The target is a CopG family transcriptional regulator from a candidate-phylum bacterium.

Target sequence: MIIVIGGTYLFVRGKAEESGQAALGGKEIMVYKTPTCGCCGAFISYLKKKDVAVKMENVANLDAVKRQYGVPSELSSCHTSIIDGYVVEGHIPLEAIEKLLSERPNIKGIALPGMPSGTPGMPGPKFEKWDIRSFTDDGTVGTFTTI

Starting minibinder: NEFLEAYEDYRGGGSLEPWAAFDEYLAELDEDFDEEIFYEMLDELREEFGMSDEEFRRFRRFMELWYESFEKWLQ

Co-folded model of the target and the binder:
């Protein structure tokens, strides 16, 4: 049904495209951060603006959370996220998270170490391609995708 | 690079606490974040941290470049 304002045929049509309220298939992401993280709120806001369901928890000992979820120290970032059984470490663009949930590889999680300039929630330009790493329960590290 | 210059100018002239406070406000914001709320938050942070005109000019410039980068991800 098509809506034509002021015309002889007015159709009330539900949105032809979904509003995006079901981003990531409606799965909720849990973001763990410290209270003084200087870039984590921007990442959370990015996800919310993309209609991702987000929960956030401030923790005093983020390193303990990373150990609990098996994040290798060399892949560590300023926040650690969990979605649908996967670990998502750092400022990872939504497209990579979508790929993760679509493919559902047999890994523990993905990571973008540090806080690279230009990633979602980080200011500045993109200087180089980002190697989004994969890691397994036994600590094997590889490449998940590049962006 | 305009962003790197703005960041160095902001960092060299003041504290990074206002940026950290901005980020915490974003993390806890219950309503839609947009350009109007962005500038309201900058004004509130100016008052909260007692920024001089010059400190606020550097902070605002840095944050405007941040906002531009943020918006690109929303497209």
């Amino acid at each position: 049904m098509i809506i034509v304002i002021g015309g002889t045929y007015l159709f009330v049509r539900g949105k032809a495209e979904e509003s995006g309220q079901a981003a990531l298939g409606g799965k909720e992401i849990m973001v763990y951060k410290t209270p003084t993280c200087g870039c984590c709120g921007a990442f959370i806001s990015y996800l919310k603006k993309k209609d991702v369901a987000v929960k956030m928890e401030n923790v005093a000992n983020l390193d303990a959370v990373k150990r609990q979820y098996g994040v290798p120290s060399e892949l560590s970032s300023c926040h650690t996220s969990i979605i649908d059984g996967y670990v998502v470490e750092g400022h990872i663009p939504l497209e990579a998270i979508e790929k993760l949930l679509s493919e559902r590889p047999n890994i523990k999680g993905i990571a973008l170490p540090g806080m690279p300039s230009g990633t979602p929630g980080m200011p500045g330009p993109k200087f180089e391609k980002w190697d989004i790493r994969s890691f397994t329960d036994d600590g094997t590290v590889g490449t998940f995708t590049t962006i | 690079n305009e962003f790197l210059e703005a960041y160095e100018d902001y960092r060299g002239g003041g504290s990074l606490e206002p940026w950290a406070a901005f980020d915490e406000y974003l993390a806890e914001l219950d309503e839609d974040f947009d350009e109007e709320i962005f500038y309201e938050m900058l004004d509130e942070l100016r008052e909260e941290f007692g920024m001089s005109d010059e400190e606020f000019r550097r902070f605002r410039r840095f944050m405007e470049l941040w906002y531009e980068s943020f918006e690109k991800w929303l497209q």

All structures and effects on binding described here are computed; none is measured.

## Candidate 1: Leu29Phe

Leu29Phe scores about level with the starting design, which remains the current lead. Both side chains at this loop position only graze target Lys48. That lysine gains a hydrogen bond to the backbone of binder Ala27 and a salt bridge with binder Asp30, with no net predicted benefit.

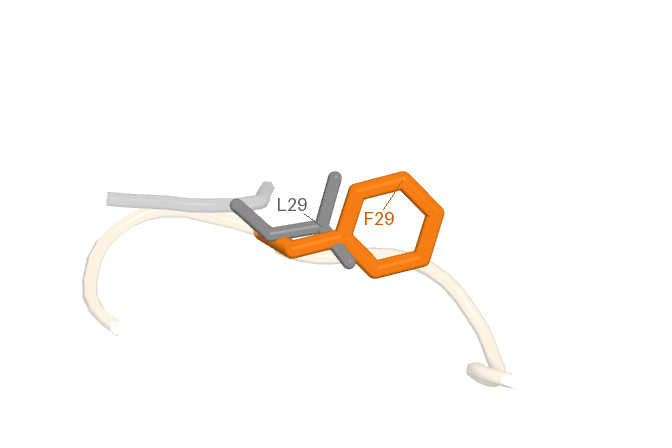
Leu29Phe, with the old side chain gray and the new one orange; target residues, blue in close-ups, are too distant to appear here. In every panel, a dashed line is a polar contact in that particular model; the text follows the consensus of the predictions, so the two can differ.

## Candidate 2: Glu24Ser

Glu24Ser brings a large predicted gain and becomes the current lead. In binder helix 2, Glu24 forms a salt bridge with target Lys33, whereas serine has no stable contact. The binder shifts, and its Ala27 now accepts a backbone hydrogen bond from target Lys33 and rests against target Thr36 and Cys37. Binder Trp19, Asp23 and Leu26 give up some contacts. The salt bridge may have held the helix in a less favorable position.

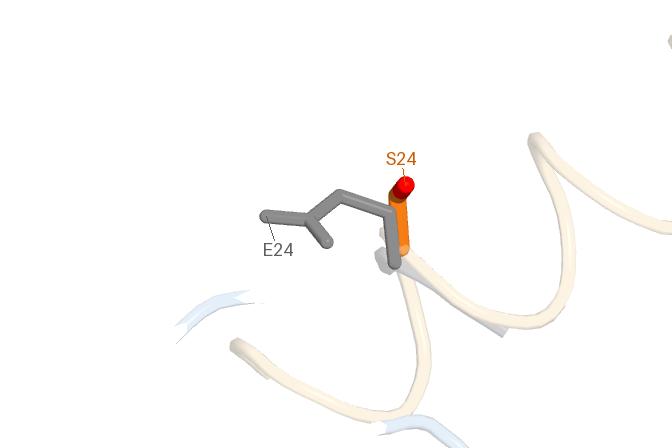
Glu24Ser, with the old binder overlaid on the new pose and no target residue near enough to draw.

## Candidate 3: Glu64Arg

Glu64Arg scores far below the current lead. Neither residue at this helix 4 position holds a target contact, so local interactions do not explain the cost of reversing the charge. The pose moves: binder Ala27 loses its new contacts, while binder Asp23 engages target Cys39, Cys40 and Gly41.

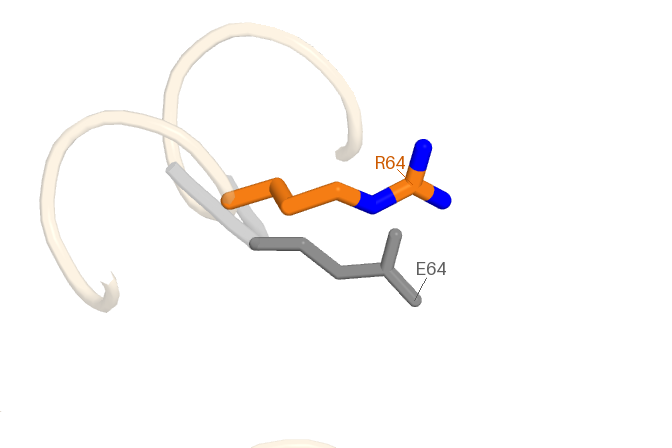
Glu64Arg, with no target residue within drawing range.

## Candidate 4: Leu26Trp, Phe33Pro, Asp34Asn

Together, Leu26Trp, Phe33Pro and Asp34Asn cause a large predicted loss. Binder Leu26 in helix 2 lies against target Gly38 and Ala42; tryptophan offers only a backbone hydrogen bond to target Ser45. In the binder loop, Pro33 keeps the backbone bond to target Lys49 and adds packing, while Asn34 loses a marginal contact with it. The binder shifts and its Ala27 disengages. Tryptophan may be too bulky here, but no edit is isolated.

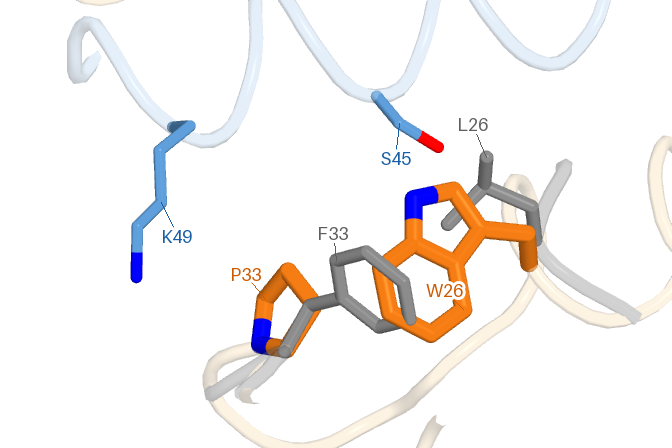
Leu26Trp and Phe33Pro beside target Ser45 and Lys49, with the old binder overlaid on the new pose.

## Candidate 5: Asp23Pro

With Asp23Pro, predicted affinity is far lower. Binder Asp23 touches target Gly38 in the current lead, but the variant cannot be placed reliably, so its contacts are unknown. Proline lacks a backbone amide hydrogen and plausibly distorts helix 2 where it meets the target.

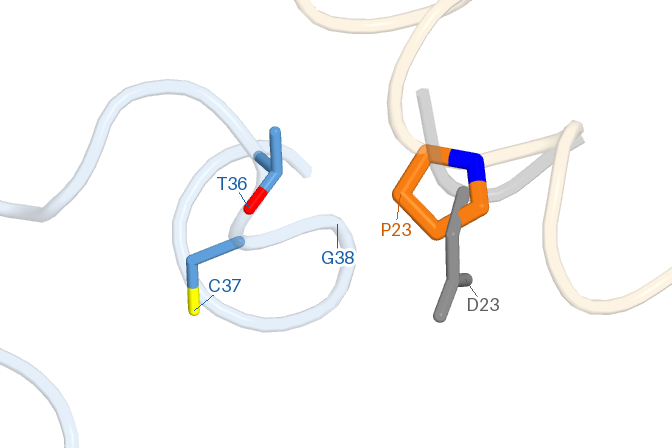
Asp23Pro overlaid on the earlier pose, beside target Thr36, Cys37 and Gly38.

## Candidate 6: Leu74Glu

Leu74Glu scores below the current lead. The helix 4 leucine sits against target Tyr46 and Lys49; glutamate makes only a backbone hydrogen bond to target Lys50, in a shifted pose without the binder's Ala27 contacts. Although the nearby lysines might seem to invite an acid, this patch appears to prefer nonpolar packing.

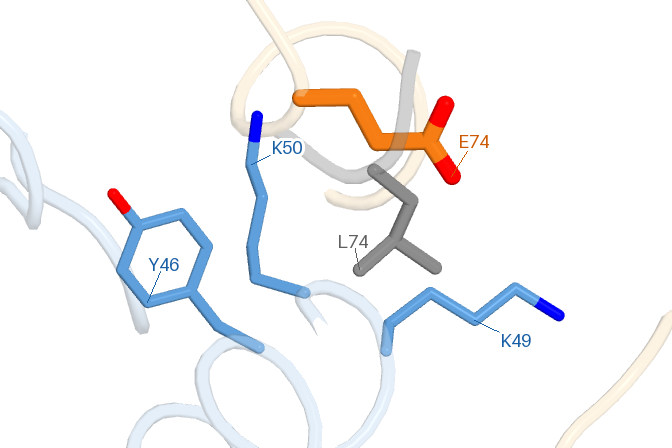
Leu74Glu with target Tyr46, Lys49 and Lys50.

## Candidate 7: Asp23Ser, Ser69Met, Gln75Leu

A large predicted loss follows Asp23Ser, Ser69Met and Gln75Leu. Binder Ser23 still touches target Gly38 and bonds to the backbone there and at Gly41. In binder helix 4, Met69 replaces serine's hydrogen bond to target Gly124 with simple packing and loses target Pro123. The binder's last residue only brushes target Lys50 either way. The lost hydrogen bond could matter, but the other edits and a shift in pose obscure the cause.

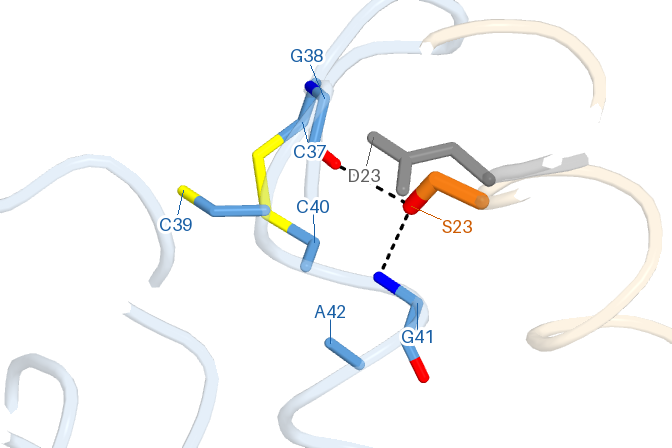
Asp23Ser beside target Cys37 through Ala42, with the old binder overlaid on the new pose.

## Candidate 8: Asp23Gln, Leu26Thr, Trp66Ala

The combination of Asp23Gln, Leu26Thr and Trp66Ala scores far below the current lead and yields no trustworthy pose. The original residues collectively cover target Gly38, Ala42 and Pro123, with Trp66 in binder helix 4 bridging the last two. Alanine is unlikely to span that gap, though any of the edits could be responsible.

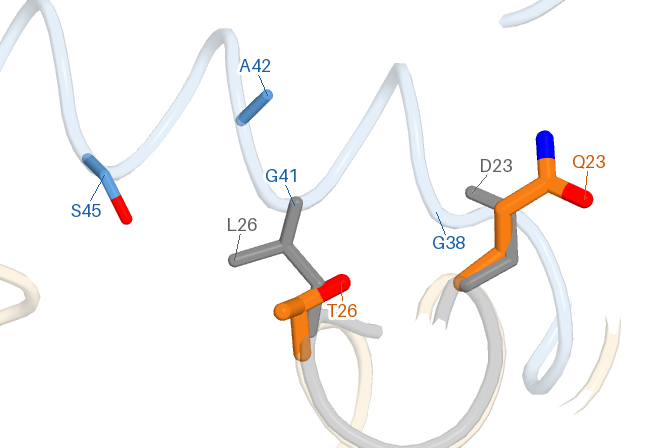
Asp23Gln and Leu26Thr overlaid on the earlier pose, with target Gly38, Gly41, Ala42 and Ser45.

## Candidate 9: Phe3Leu

Predicted affinity falls sharply with Phe3Leu. In binder helix 1, Phe3 lies against target Pro123 and Gly124, a shallow surface suited to a flat ring. The leucine variant has no dependable placement, so the loss cannot be traced to particular contacts.

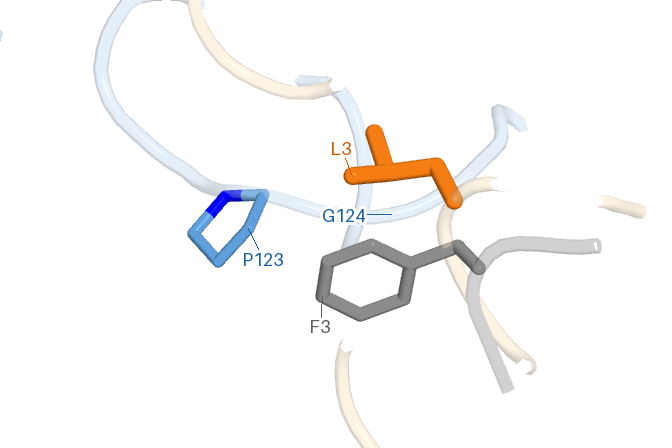
Phe3Leu with target Pro123 and Gly124.

## Candidate 10: Phe70Asn

Phe70Asn gives a predicted loss. From binder helix 4, the ring covers Ala42, Ser45 and Tyr46 on the target helix. Asparagine instead bonds to the target loop backbone at Gly121 and Met122, and the binder shifts away from its Ala27 contacts. The new hydrogen bonds apparently do not make up for the aromatic packing.

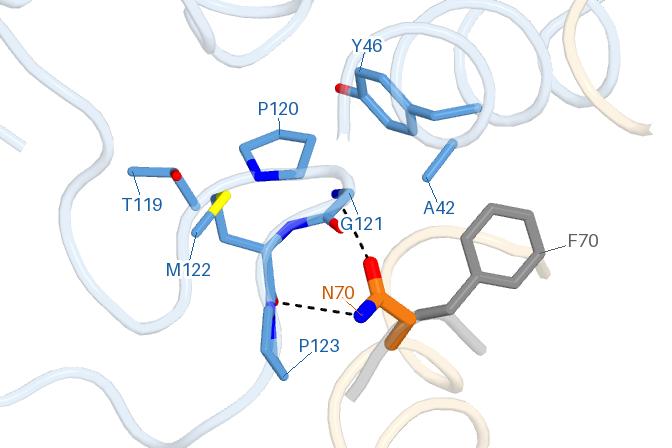
Phe70Asn among target Ala42, Tyr46 and Thr119 through Pro123.

## Candidate 11: Glu71Gln

Glu71Gln lowers predicted affinity. It removes a charge from helix 4, at a position where neither side chain consistently reaches the target. The pose again shifts, trading binder Ala27's contacts for others at binder Asp23, but nothing at the edited position explains why.

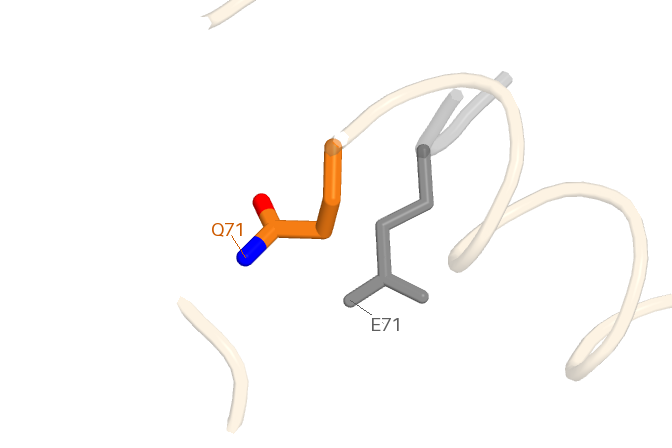
Glu71Gln, with no target residue close enough to show.

## Candidate 12: Phe3Gln

Phe3Gln leaves predicted affinity essentially unchanged and is not carried forward. Glutamine keeps contact with target Gly124 but loses Pro123. In the shifted pose, binder Trp19 and Asp23 gain hydrogen bonds to the target backbone as binder Ala27 lets go. A ring is therefore not essential at position 3, and its absence alone cannot explain the leucine result.

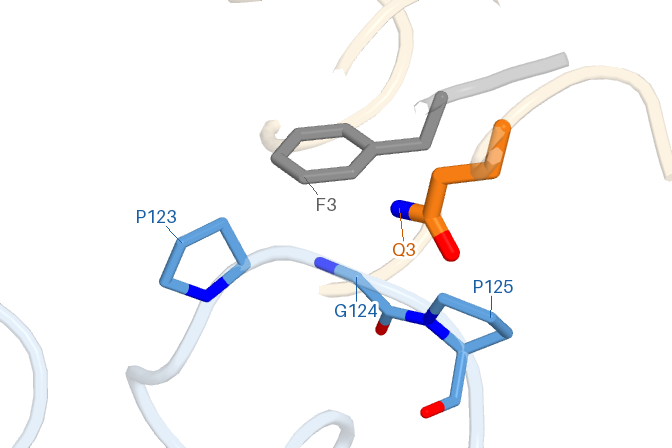
Phe3Gln beside target Pro123, Gly124 and Pro125.

## Candidate 13: Trp19Tyr, Ala20Met, Lys72Arg

With Trp19Tyr, Ala20Met and Lys72Arg, the design scores above the current lead, and all three edits are carried forward. None of the old residues has a lasting target contact. In binder helix 2, Tyr19 just reaches target Pro123 and Met20 stays unengaged; in helix 4, Arg72 skims target Gly124. Such faint contacts neither explain the gain nor single out an edit.

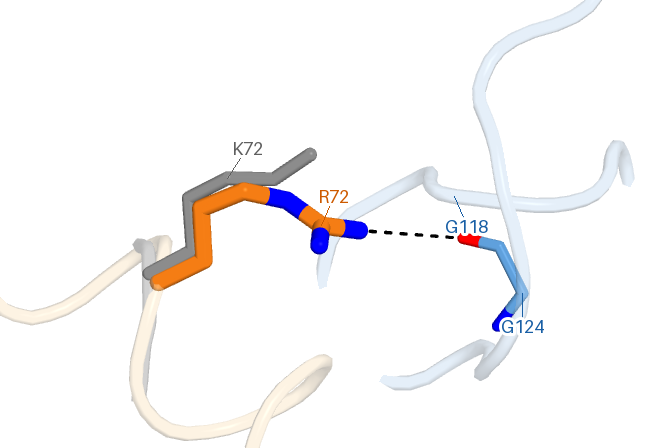
Lys72Arg with target Gly118 and Gly124.

## Candidate 14: Leu16Met

Leu16Met raises predicted affinity and becomes the current lead. Neither side chain at this helix 2 position stays in touch with the target, suggesting an indirect effect. The binder resettles, with its Met20 against target Gly38 and its Asp23 bonded to the target backbone from Cys39 through Ala42. Binder Asn1 leaves target Pro125, and binder Leu26 leaves target Gly38. Similar Asp23 bonds appear in lower-scoring candidates, so they do not guarantee a gain.

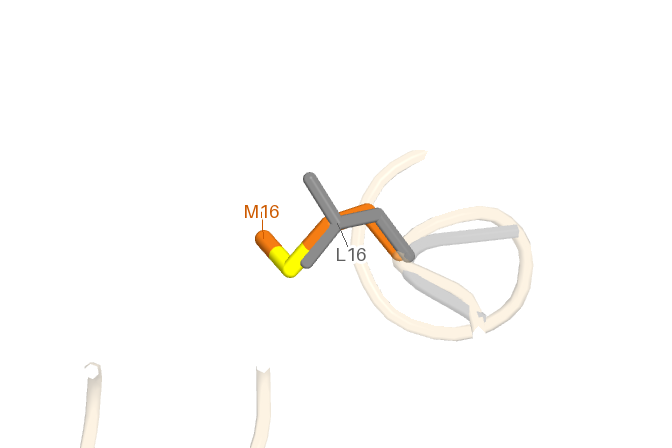
Leu16Met, with the old binder overlaid on the new pose and no target residue in drawing range.

## Candidate 15: Leu29Ile

Leu29Ile scores below the current lead. The binder's backbone hydrogen bond to target Lys48 survives, and its Asn1 regains target Pro125, so the contacts do not account for the loss. Isoleucine branches closer to the backbone than leucine or phenylalanine, which may suit this loop less well.

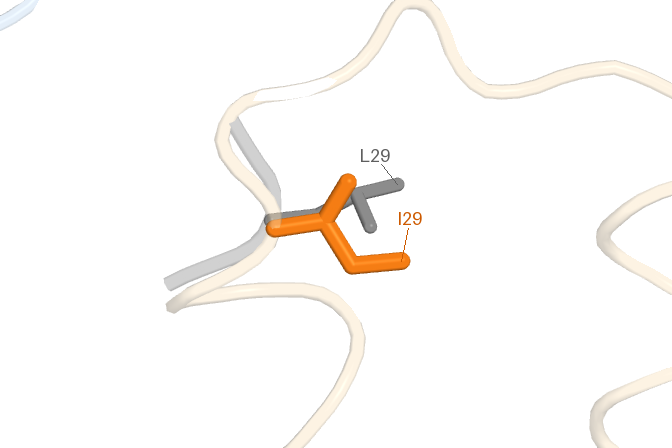
Leu29Ile, with no target residue near enough to appear.

## Candidate 16: Phe70Met

Phe70Met produces a large predicted loss. In the current lead, the ring rests on target Ser45 and Lys49. Methionine lies against target Gly121, Met122 and Pro123, and the binder adopts a different pose. Like asparagine, it leaves the target helix for the loop, suggesting that ring shape matters beyond hydrophobicity.

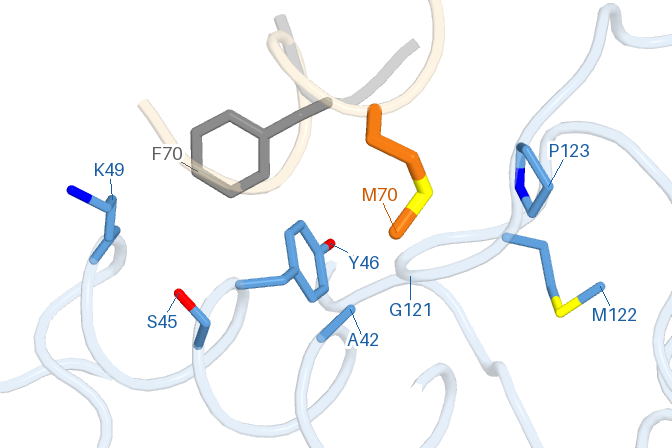
Phe70Met with target Ala42, Ser45, Tyr46, Lys49 and Gly121 through Pro123.

## Candidate 17: Leu74Phe

Predicted affinity is lower with Leu74Phe. The ring keeps leucine's packing against target Lys49 and Lys50 and adds Tyr46, but the backbone hydrogen bond to Lys50 disappears. Binder Trp66 and Phe70 also lose their contacts with the target helix, so the added bulk may be displacing its neighbors.

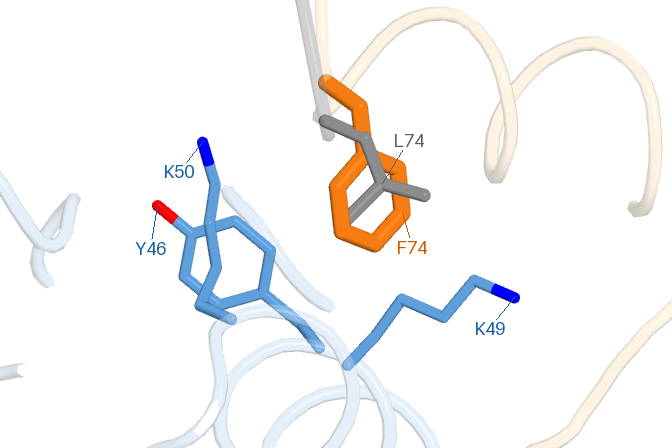
Leu74Phe beside target Tyr46, Lys49 and Lys50.

## Candidate 18: Asp23Ala

Asp23Ala scores far below the current lead. Alanine retains contact with target Gly38 but loses every hydrogen bond to the target backbone from Cys39 through Ala42; binder Met20 also detaches. This stretch starts a target helix, where exposed amide groups favor a negatively charged acceptor. The single edit supports the inference that aspartate caps that helix.

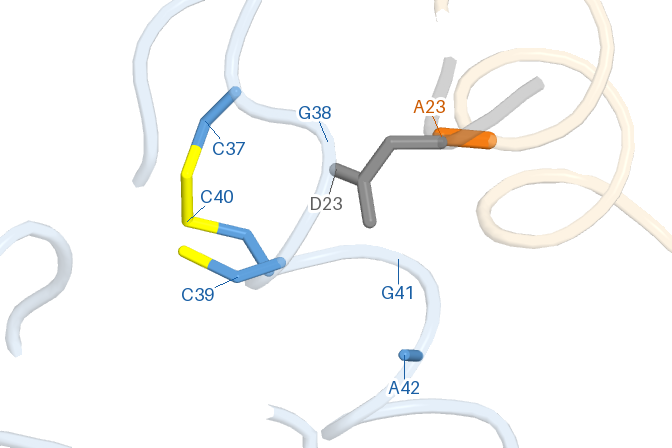
Asp23Ala facing target Cys37 through Ala42.

## Candidate 19: Met20Ala, Asp23Ser, Glu28His

Met20Ala, Asp23Ser and Glu28His together bring a large predicted loss. Along binder helix 2, Ala20 no longer reaches target Gly38, and Ser23 bonds only to that glycine's backbone. Binder His28 settles against target Met56, where glutamate only grazes Met56 and Asn58. Losing the aspartate cap is a likely contributor, given Asp23Ala, although these edits are not separated.

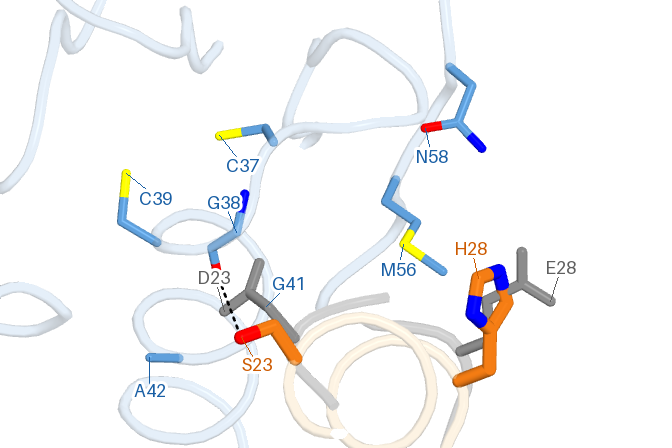
Asp23Ser and Glu28His with target residues including Gly38, Cys39, Gly41, Ala42, Met56 and Asn58.

## The final design and what the predictions favor

Candidate 14 is the best design overall and scores far above the start, with a confidently predicted interface. It carries Leu16Met, Trp19Tyr, Ala20Met, Glu24Ser and Lys72Arg.

Final sequence: NEFLEAYEDYRGGGSMEPYMAFDSYLAELDEDFDEEIFYEMLDELREEFGMSDEEFRRFRRFMELWYESFERWLQ

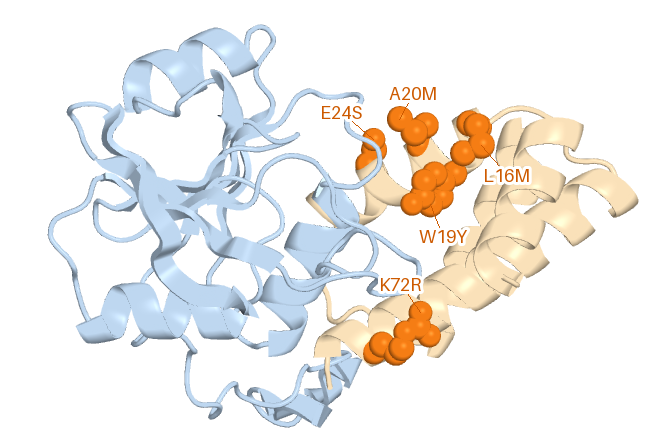
The final complex, with the target pale blue, the binder pale orange and side chains that differ from the start as orange spheres.

The predictions favor a binder that caps the target helix beginning at Cys40 and covers both its side and the target loop from Thr119 to Gly124. Aspartate at binder position 23 supplies the cap, and every candidate replacing it scores far lower. Beside it, binder Met20 and Leu26 provide nonpolar contact with target Gly38, Gly41 and Ser45.

On binder helix 4, the favored surface is largely aromatic. Trp66 and Trp73 bridge the target helix and loop, although Trp66 is never edited alone and Trp73 is untested. Phenylalanine is preferred to asparagine or methionine at position 70, and leucine to glutamate or phenylalanine at 74. The binder's small Ser69 bonds to the backbone of target Gly124, while its loop backbone at 29 and 33 engages target Lys48 and Lys49. Binder position 3 accepts phenylalanine or glutamine against the target loop.

The predictions also favor serine over the salt-bridging glutamate at binder position 24, and methionine over leucine at 16. They argue against leucine at 3, isoleucine at 29, arginine at 64 and glutamine at 71. Several of these effects arise without direct side-chain contact, so each edit is best judged by the whole modelled pose, especially whether the Asp23 cap and the helix 4 packing hold together.